# Substitutions in a minibinder against ferric uptake regulation protein

The binder covers a patch of helices and adjoining loops on the ferric uptake regulation protein from Nitrosomonadaceae, where a tryptophan, a leucine and a glycine lie among charged and polar side chains. The starting minibinder has 83 residues and meets this surface mainly through its third and fourth strands. Nothing here is measured: all structures and effects on binding are computed predictions.

Target sequence: MERNTRQRNAILGVITEAGRPLSTQEILVEGQAAVPSLSIATVYRTLKDLITEGWIVPVKLPGEADRYELTKLGKHYHFKCSSCSKVFDIHERIKNNNLPAPADFIVESYDLILYGRCSECVPKPGGTEPGVAKHLV

Starting binder sequence: MKIRLEKLGDKEVKIEIEPDDEKYGNLKAEHFVDGDKLFVLLKGKDEKYLREALEELKKAVKEFIKKEGLKLDFPDSAFMFIN

Modelled complex:
């Protein structure tokens, strides 16, 4: 238990500071800054323990390896960048009257995953490609 | 609620929380240090009270770090969990 405390703190600290869901490889690389000997096996074991304790949750994306983020207050959704594969949080929701549901159906919940290019991966301003509004991604 | 803070070393603090009524009675806190950074995580049942507790705790810890000369950074983001 005590021999794992430094490793656990490094992993949880990395996830905490990221402010977005991280892959196990991202966690490994960032955690190795504090614990150079950190192994991927330790990352997996630690993530399992942190999930059981309720501090983090897996983020499930179709066809993707899981990402991991802190358990948060409130519902939020996800954006996956197709260029860099990073996953980001979306905190805005679709208003109920804008959900595309069949007539006379009551929507009780939904999930939202957007796919596209993040701000680091879009072409720089001044290009010849008119595109989506600047505030969309 | 009552917050107890104790300096245990230049980079080590003890944080204890005592709820003063039942609305805070299930509040749990975990804190840890990684490098020079202090992290504080809270878990509770009620979002409103959890946010209030977190704001109070952040102020107390930040003031304590400054007052006692602790060599710790306290990250900008604060963390709350509903259980």
């Amino acid at each position: 238990m005590e021999r794992n405390t430094r490793q656990r703190n490094a992993i949880l600290g990395v996830i905490t500071e990221a402010g977005r869901p991280l892959s196990t490889q991202e966690i490994l690389v960032e955690g190795q800054a504090a614990v150079p000997s950190l192994s991927i096996a330790t990352v997996y074991r630690t993530l399992k323990d942190l999930i059981t304790e309720g501090w983090i949750v897996p983020v499930k994306l179709p066809g993707e390896a899981d990402r991991y983020e802190l358990t948060k207050l409130g519902k939020h959704y996800h954006f996956k960048c197709s260029s860099c594969s990073k996953v980001f949080d979306i905190h805005e929701r679709i208003k109920n009257n804008n959900l595309p549901a069949p007539a006379d159906f009551i929507v009780e919940s939904y999930d939202l995953i957007l796919y596209g290019r993040c701000s680091e991966c879009v072409p720089k301003p001044g290009g010849t490609e008119p595109g989506v509004a600047k505030h969309l991604v | 609620m009552k917050i107890r803070l104790e300096k245990l070393g230049d980079k080590e603090v003890k944080i204890e929380i005592e709820p003063d009524d039942e609305k805070y009675g299930n509040l749990k806190a975990e804190h840890f240090v990684d490098g020079d950074k202090l992290f504080v995580l809270l878990k509770g049942k009620d979002e409103k009270y959890l946010r209030e507790a977190l704001e109070e705790l952040k102020k107390a810890v930040k003031e304590f770090i400054k007052k006692e000369g602790l060599k710790l950074d306290f990250p900008d983001s604060a963390f709350m969990f509903i259980n």

Variant 1. D34V and K43F are made together. Binder Asp34, on strand 3, grazes target Asn9, Ala10 and Ala34, while Lys43, on strand 4, rests on target Trp55 and hydrogen-bonds to the Glu53 backbone. In predicted binding, the variant outperforms the starting design and becomes the running best. Val34 settles against Asn9 and Ala10, and Phe43 keeps Trp55 without the hydrogen bond; binder Leu50 leaves target Leu73. Closer nonpolar packing may explain the gain, but neither substitution can be credited alone.

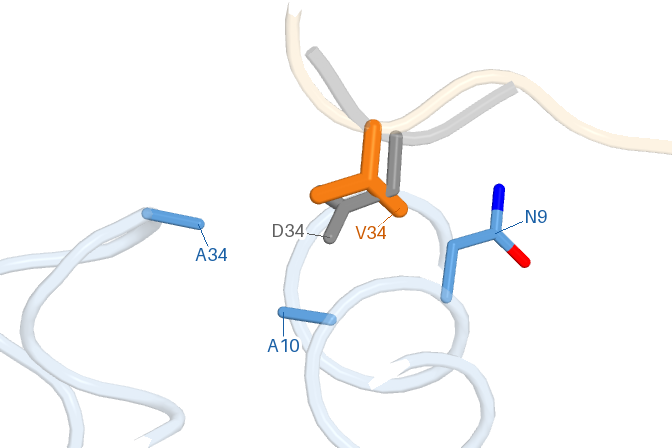
D34V beside target Asn9, Ala10 and Ala34, with the old side chain gray, the new one orange and target residues blue. The close-ups each come from a single predicted structure, whose polar contacts are dashed; the text follows the consensus of the predictions, so the two can differ.

Variant 2. A78S adds a hydroxyl to a loop residue with no lasting target contact. The predicted annotation is affinity-neutral, and Ala78 stays. Ser78 only brushes target Thr16 and Glu17. Binder Leu50 and Met80 gain contacts while Phe79, Phe81 and Ile82 lose some, and these changes may roughly cancel.

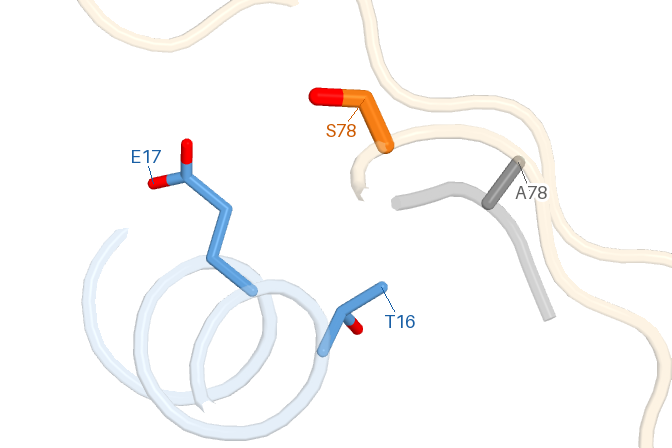
A78S near target Thr16 and Glu17, with the old binder laid onto the new pose.

Variant 3. E30Y and F32L both alter strand 3. Glu30 forms a salt bridge with target Arg8 and lies against Trp55, and Phe32 covers target Asn9, Leu12 and Gly13. This form of the binder is predicted to grip far less tightly and is dropped. It has no reliable pose, so new contacts cannot be read. Losing the charge, the ring at position 32, or both could be responsible.

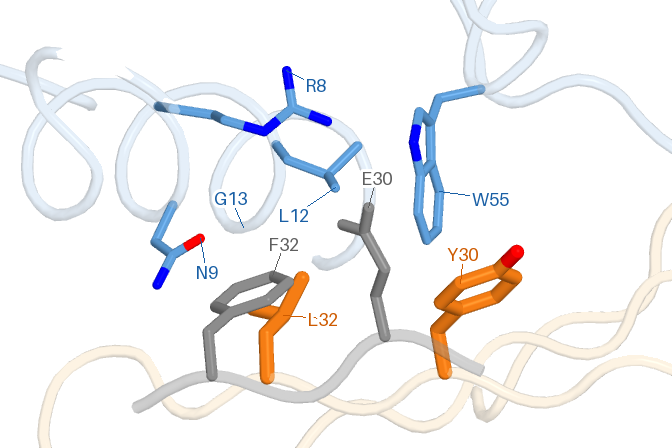
E30Y and F32L with target Arg8, Asn9, Leu12, Gly13 and Trp55.

Variant 4. E30Y, again replacing the partner of target Arg8, is paired with L41P on strand 4, where Leu41 touches target Leu12 and Trp55. The pair makes modelled binding much weaker and is not kept. The binder cannot be placed with confidence. Proline lacks the backbone NH used in strand pairing and may disturb the sheet, though its effect is not separable from that of Tyr30.

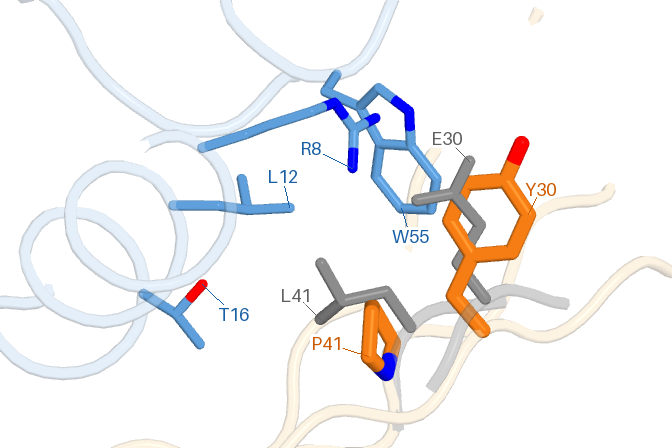
E30Y and L41P with target Arg8, Leu12, Thr16 and Trp55.

Variant 5. E47D shortens an acidic loop residue that leans on target Leu73. Evaluated computationally, it helps binding and joins the running best. Asp47 makes no persistent target contact, but the pose shifts. Binder Ile82 moves from target Leu73 to Trp55 and Thr71, while Phe79 and Phe81 release target Leu70 and Thr71, respectively. The benefit plausibly comes from this reseating.

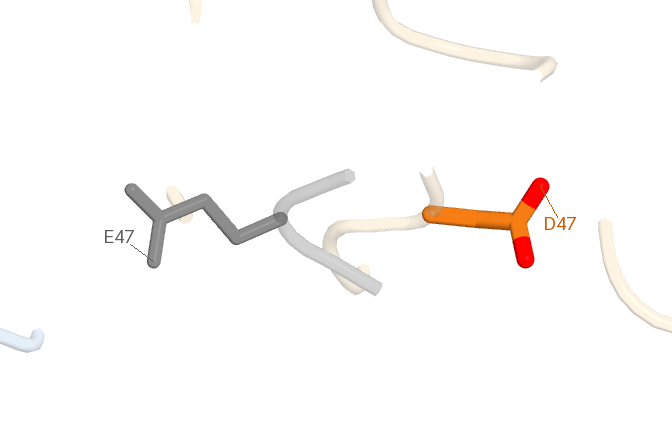
E47D, with the old binder laid onto the new pose and no target residue close enough to draw.

Variant 6. E30F puts an aromatic ring in place of the glutamate that pairs with target Arg8 and touches Trp55. The predicted outcome for target engagement is a large loss, so Glu30 stays. Phe30 still meets Trp55, but the salt bridge is gone. This suggests that packing on the tryptophan cannot make up for the missing charge pair.

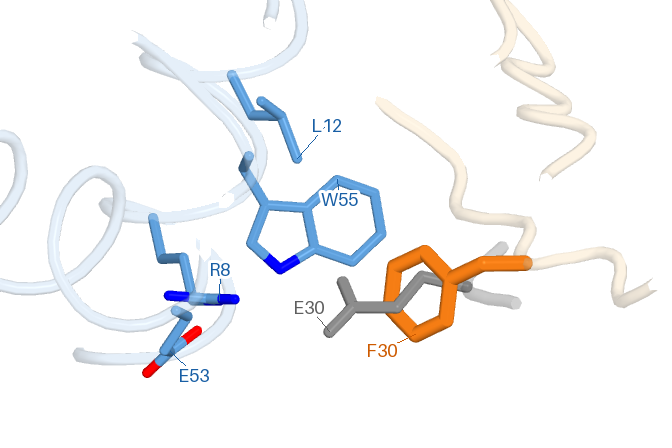
E30F among target Arg8, Leu12, Glu53 and Trp55.

Variant 7. F32Y adds a hydroxyl to the ring lying over target Asn9, Leu12 and Gly13. The variant's computed binding falls far below that of the running best, and it is set aside. No dependable pose emerges. A likely reading is that the ring fits closely against the helix, leaving no room or hydrogen-bond partner for a hydroxyl.

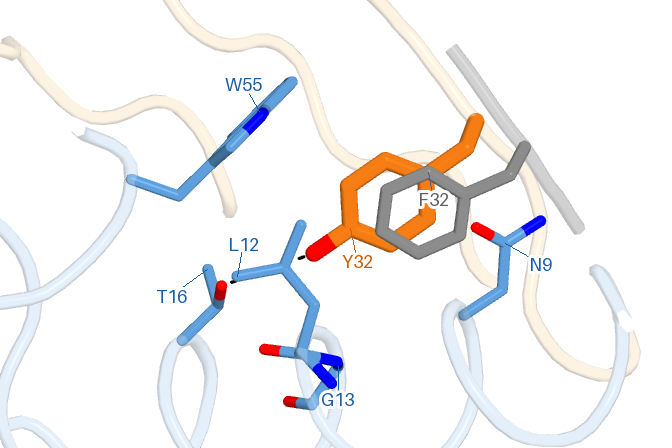
F32Y with target Asn9, Leu12, Gly13, Thr16 and Trp55.

Variant 8. F32V replaces the same ring, on the same helical patch, with a small branched side chain. The predicted annotation is strongly affinity-reducing, and Phe32 is retained. The binder's placement is again uncertain. Target Gly13 has no side chain and presumably leaves a hollow that valine is too short to fill.

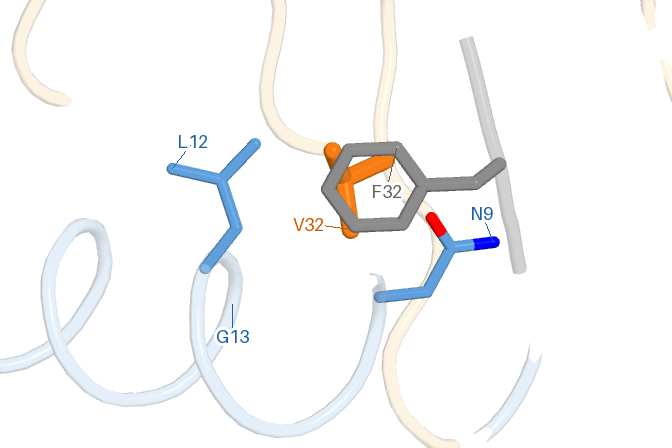
F32V with target Asn9, Leu12 and Gly13.

Variant 9. L41F enlarges the leucine touching target Leu12 and Trp55, and S77Y enlarges a loop serine that skims target Thr16 and Glu17. This form is expected to grip less tightly and is not carried forward. Phe41 contacts Thr16 and Trp55, while Tyr77 lies against Thr16 and Glu17 and hydrogen-bonds to the latter. The pose shifts, however, separating binder Glu30 from target Arg8, Phe32 from Gly13, and Ile82 from Trp55. The added bulk seems to gain local contacts at the cost of more valuable ones.

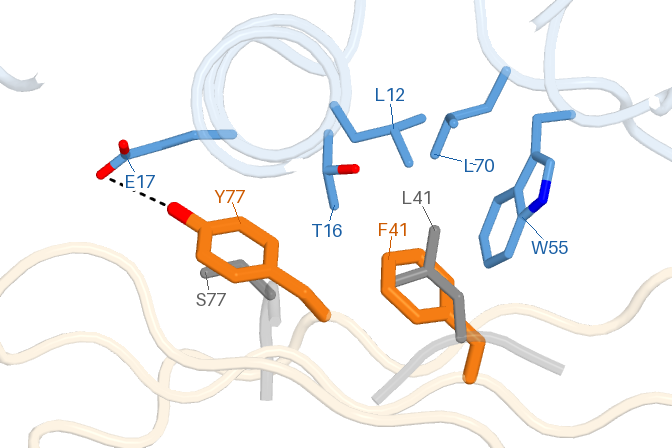
L41F and S77Y with target Leu12, Thr16, Glu17, Trp55 and Leu70.

Variant 10. A29V changes a strand 3 residue that has no stable contact with the target. It makes predicted binding much weaker, and Ala29 stays. Val29 does not engage the target either, yet binder Ile82 loses target Trp55 and Thr71. The effect appears indirect, perhaps through the binder's own packing.

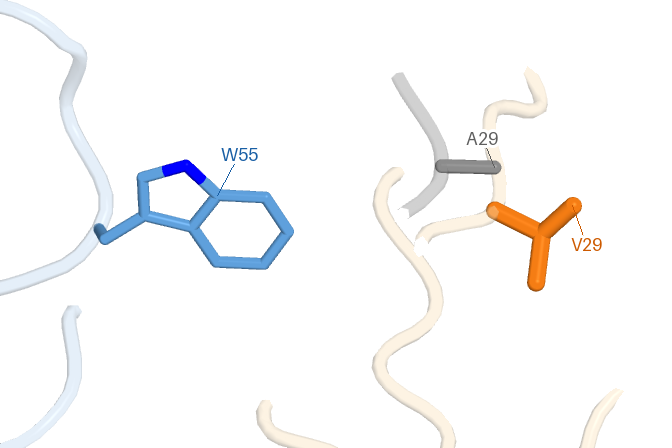
A29V with target Trp55.

Variant 11. F32L, now alone, exchanges the ring over target Asn9, Leu12 and Gly13 for an aliphatic side chain. In the computed evaluation it hurts binding severely and is discarded. No trustworthy pose is found. With tyrosine, valine and leucine all disfavored, the site seems to need the flat shape and nonpolar tip of phenylalanine.

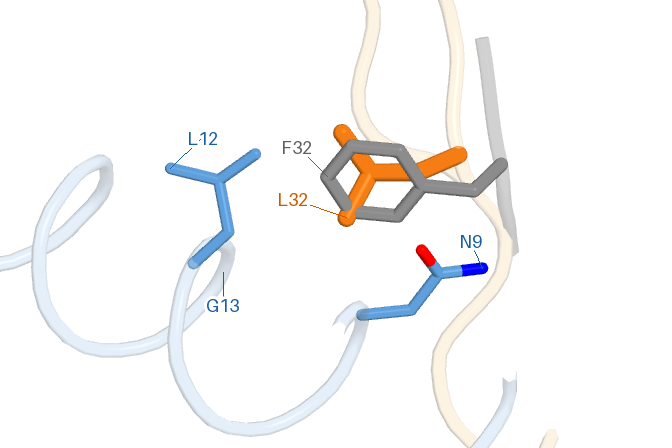
F32L with target Asn9, Leu12 and Gly13.

Variant 12. F43R places a long, positively charged side chain where the strand 4 phenylalanine rests on target Trp55. The modelled outcome for engagement is an improvement, and Arg43 enters the running best. It keeps Trp55 and also reaches target Gly54. Arginine can lie along an aromatic ring while tolerating water, which may suit this loop. No salt bridge is seen.

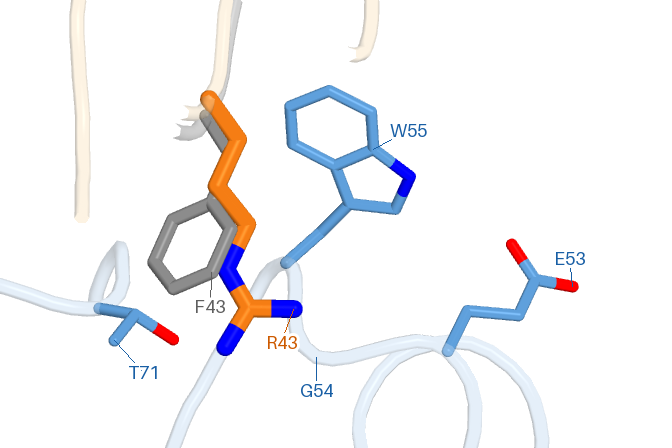
F43R with target Glu53, Gly54, Trp55 and Thr71.

Variant 13. I82V trims a strand 5 residue in contact with target Trp55, Leu70 and Thr71. The variant's predicted binding parallels the running best, which keeps Ile82. Val82 holds the same partners, probably explaining the tolerance. Hydrogen bonds appear from binder Arg43 to the target Gly54 backbone and between the backbones of binder Asn83 and target Thr71, without evident benefit.

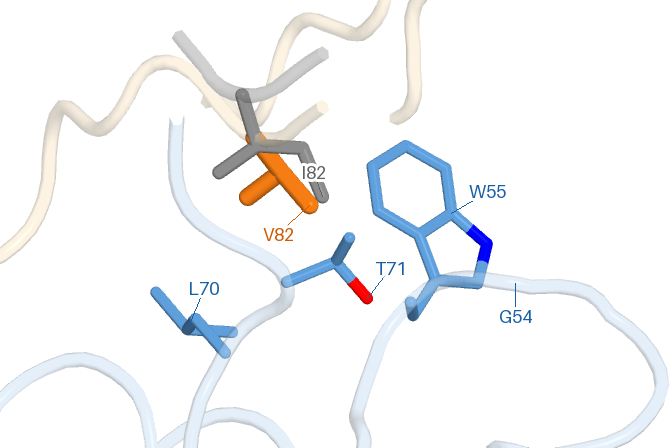
I82V with target Gly54, Trp55, Leu70 and Thr71.

Variant 14. F39I and L41M alter strand 4, where Phe39 covers target Gly13, Thr16 and Glu17, and Leu41 meets target Leu12 and Trp55. This form is predicted to hold the target far less tightly, and both substitutions are dropped. Its pose is unresolved. Both replacements are hydrophobic, so a poorer shape match is plausible, but the loss cannot be assigned to either one.

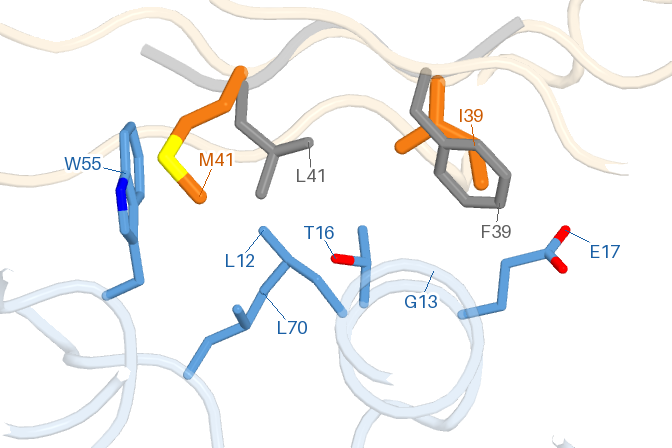
F39I and L41M laid onto the earlier design's pose, with target Leu12, Gly13, Thr16, Glu17, Trp55 and Leu70.

Variant 15. F81Y accompanies I82V on strand 5. Phe81 has no sustained target contact, whereas Ile82 touches target Trp55, Leu70 and Thr71. The computed annotation is affinity-reducing, and the running best stands. Tyr81 reaches target Leu73 and Val82 keeps the isoleucine's partners, but binder Ser77 loses a hydrogen bond to target Glu17. Since I82V alone is neutral, Tyr81 or the combination is the likely cause.

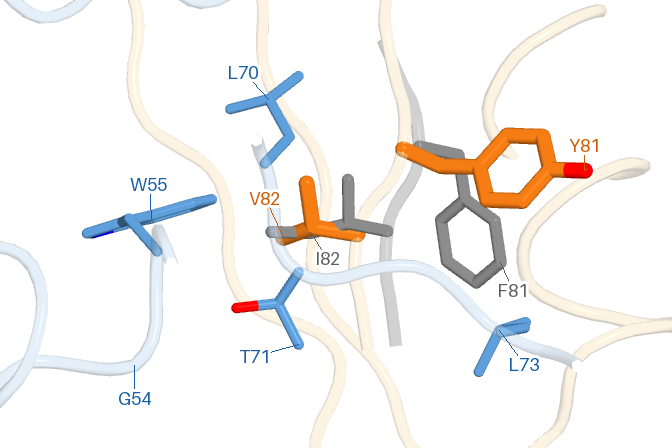
F81Y and I82V with target Gly54, Trp55, Leu70, Thr71 and Leu73.

Variant 16. G25A, in a loop, and A29I, on strand 3, enlarge residues that do not regularly touch the target. Together they make modelled binding weaker, and neither is kept. Ala25 stays clear of the target and Ile29 just grazes Trp55, while binder Asp46 leaves target Leu73 and Ser77 loses its hydrogen bond to Glu17. Bulk at position 29 may again disturb the binder, although G25A could also influence the result.

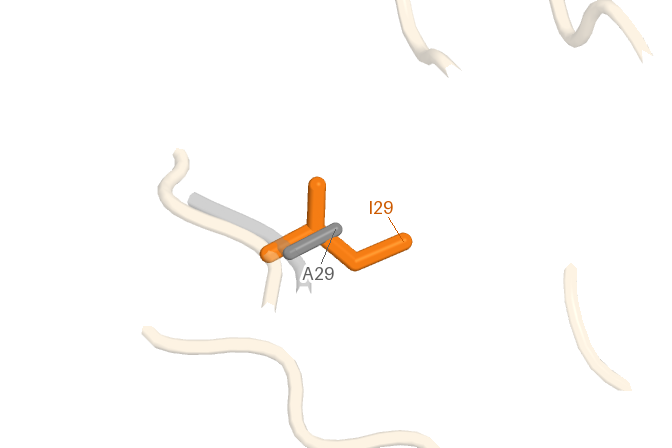
A29I, with no target residue near enough to draw.

Variant 17. M80Q puts a polar amide on strand 5, where methionine lies against target Thr16 and Leu70. By prediction it neither helps nor hurts binding, and Met80 stays. Gln80 touches the same residues, suggesting that length matters more here than hydrophobicity.

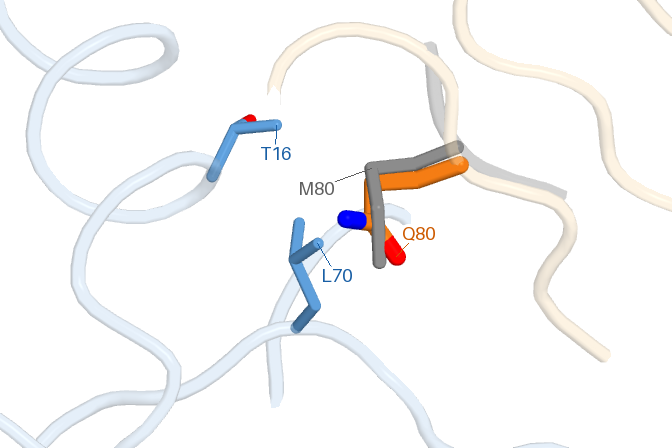
M80Q with target Thr16 and Leu70.

The best design overall is variant 12, which differs from the start by D34V, K43R (by way of phenylalanine) and E47D. Its predicted binding is far better than that of the starting design, and its interface is modelled with confidence.

Final binder sequence: MKIRLEKLGDKEVKIEIEPDDEKYGNLKAEHFVVGDKLFVLLRGKDDKYLREALEELKKAVKEFIKKEGLKLDFPDSAFMFIN

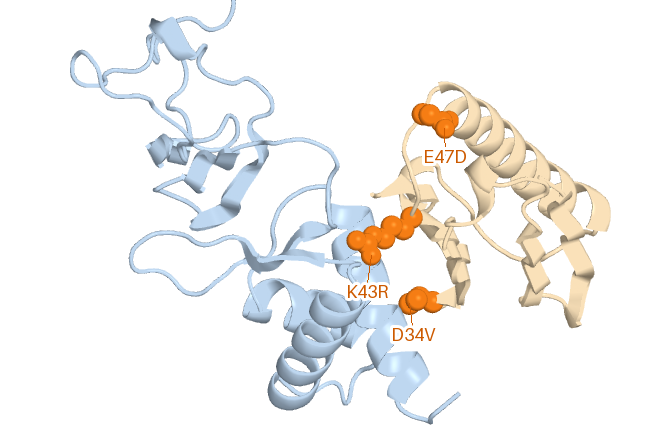
The whole final complex, with the target pale blue, the binder pale orange and side chains that differ from the start as orange spheres.

Against this target, the predictions favor a closely fitted nonpolar strand face bordered by complementary charges. The clearest preferences are for binder Phe32 over target Asn9, Leu12 and Gly13, and for binder Glu30 paired with target Arg8, despite the like charge of target Glu53 nearby. Binder Phe39 and Leu41 extend the nonpolar face from the helix to target Trp55 and appear worth keeping, though they are changed only in double substitutions. Binder Lys37 forms a salt bridge with target Glu17, but its contribution is untested.

Around this center, the favored binder has a small nonpolar valine at 34, an arginine at 43 against target Gly54 and Trp55, and the shorter acid at 47. Position 78 tolerates serine, 80 glutamine and 82 valine. The predictions argue against replacing Phe32, exchanging Glu30 for an aromatic residue, or enlarging Ala29. They also disfavor the variants that put proline in strand 4 or add bulk that gains new contacts while displacing established ones.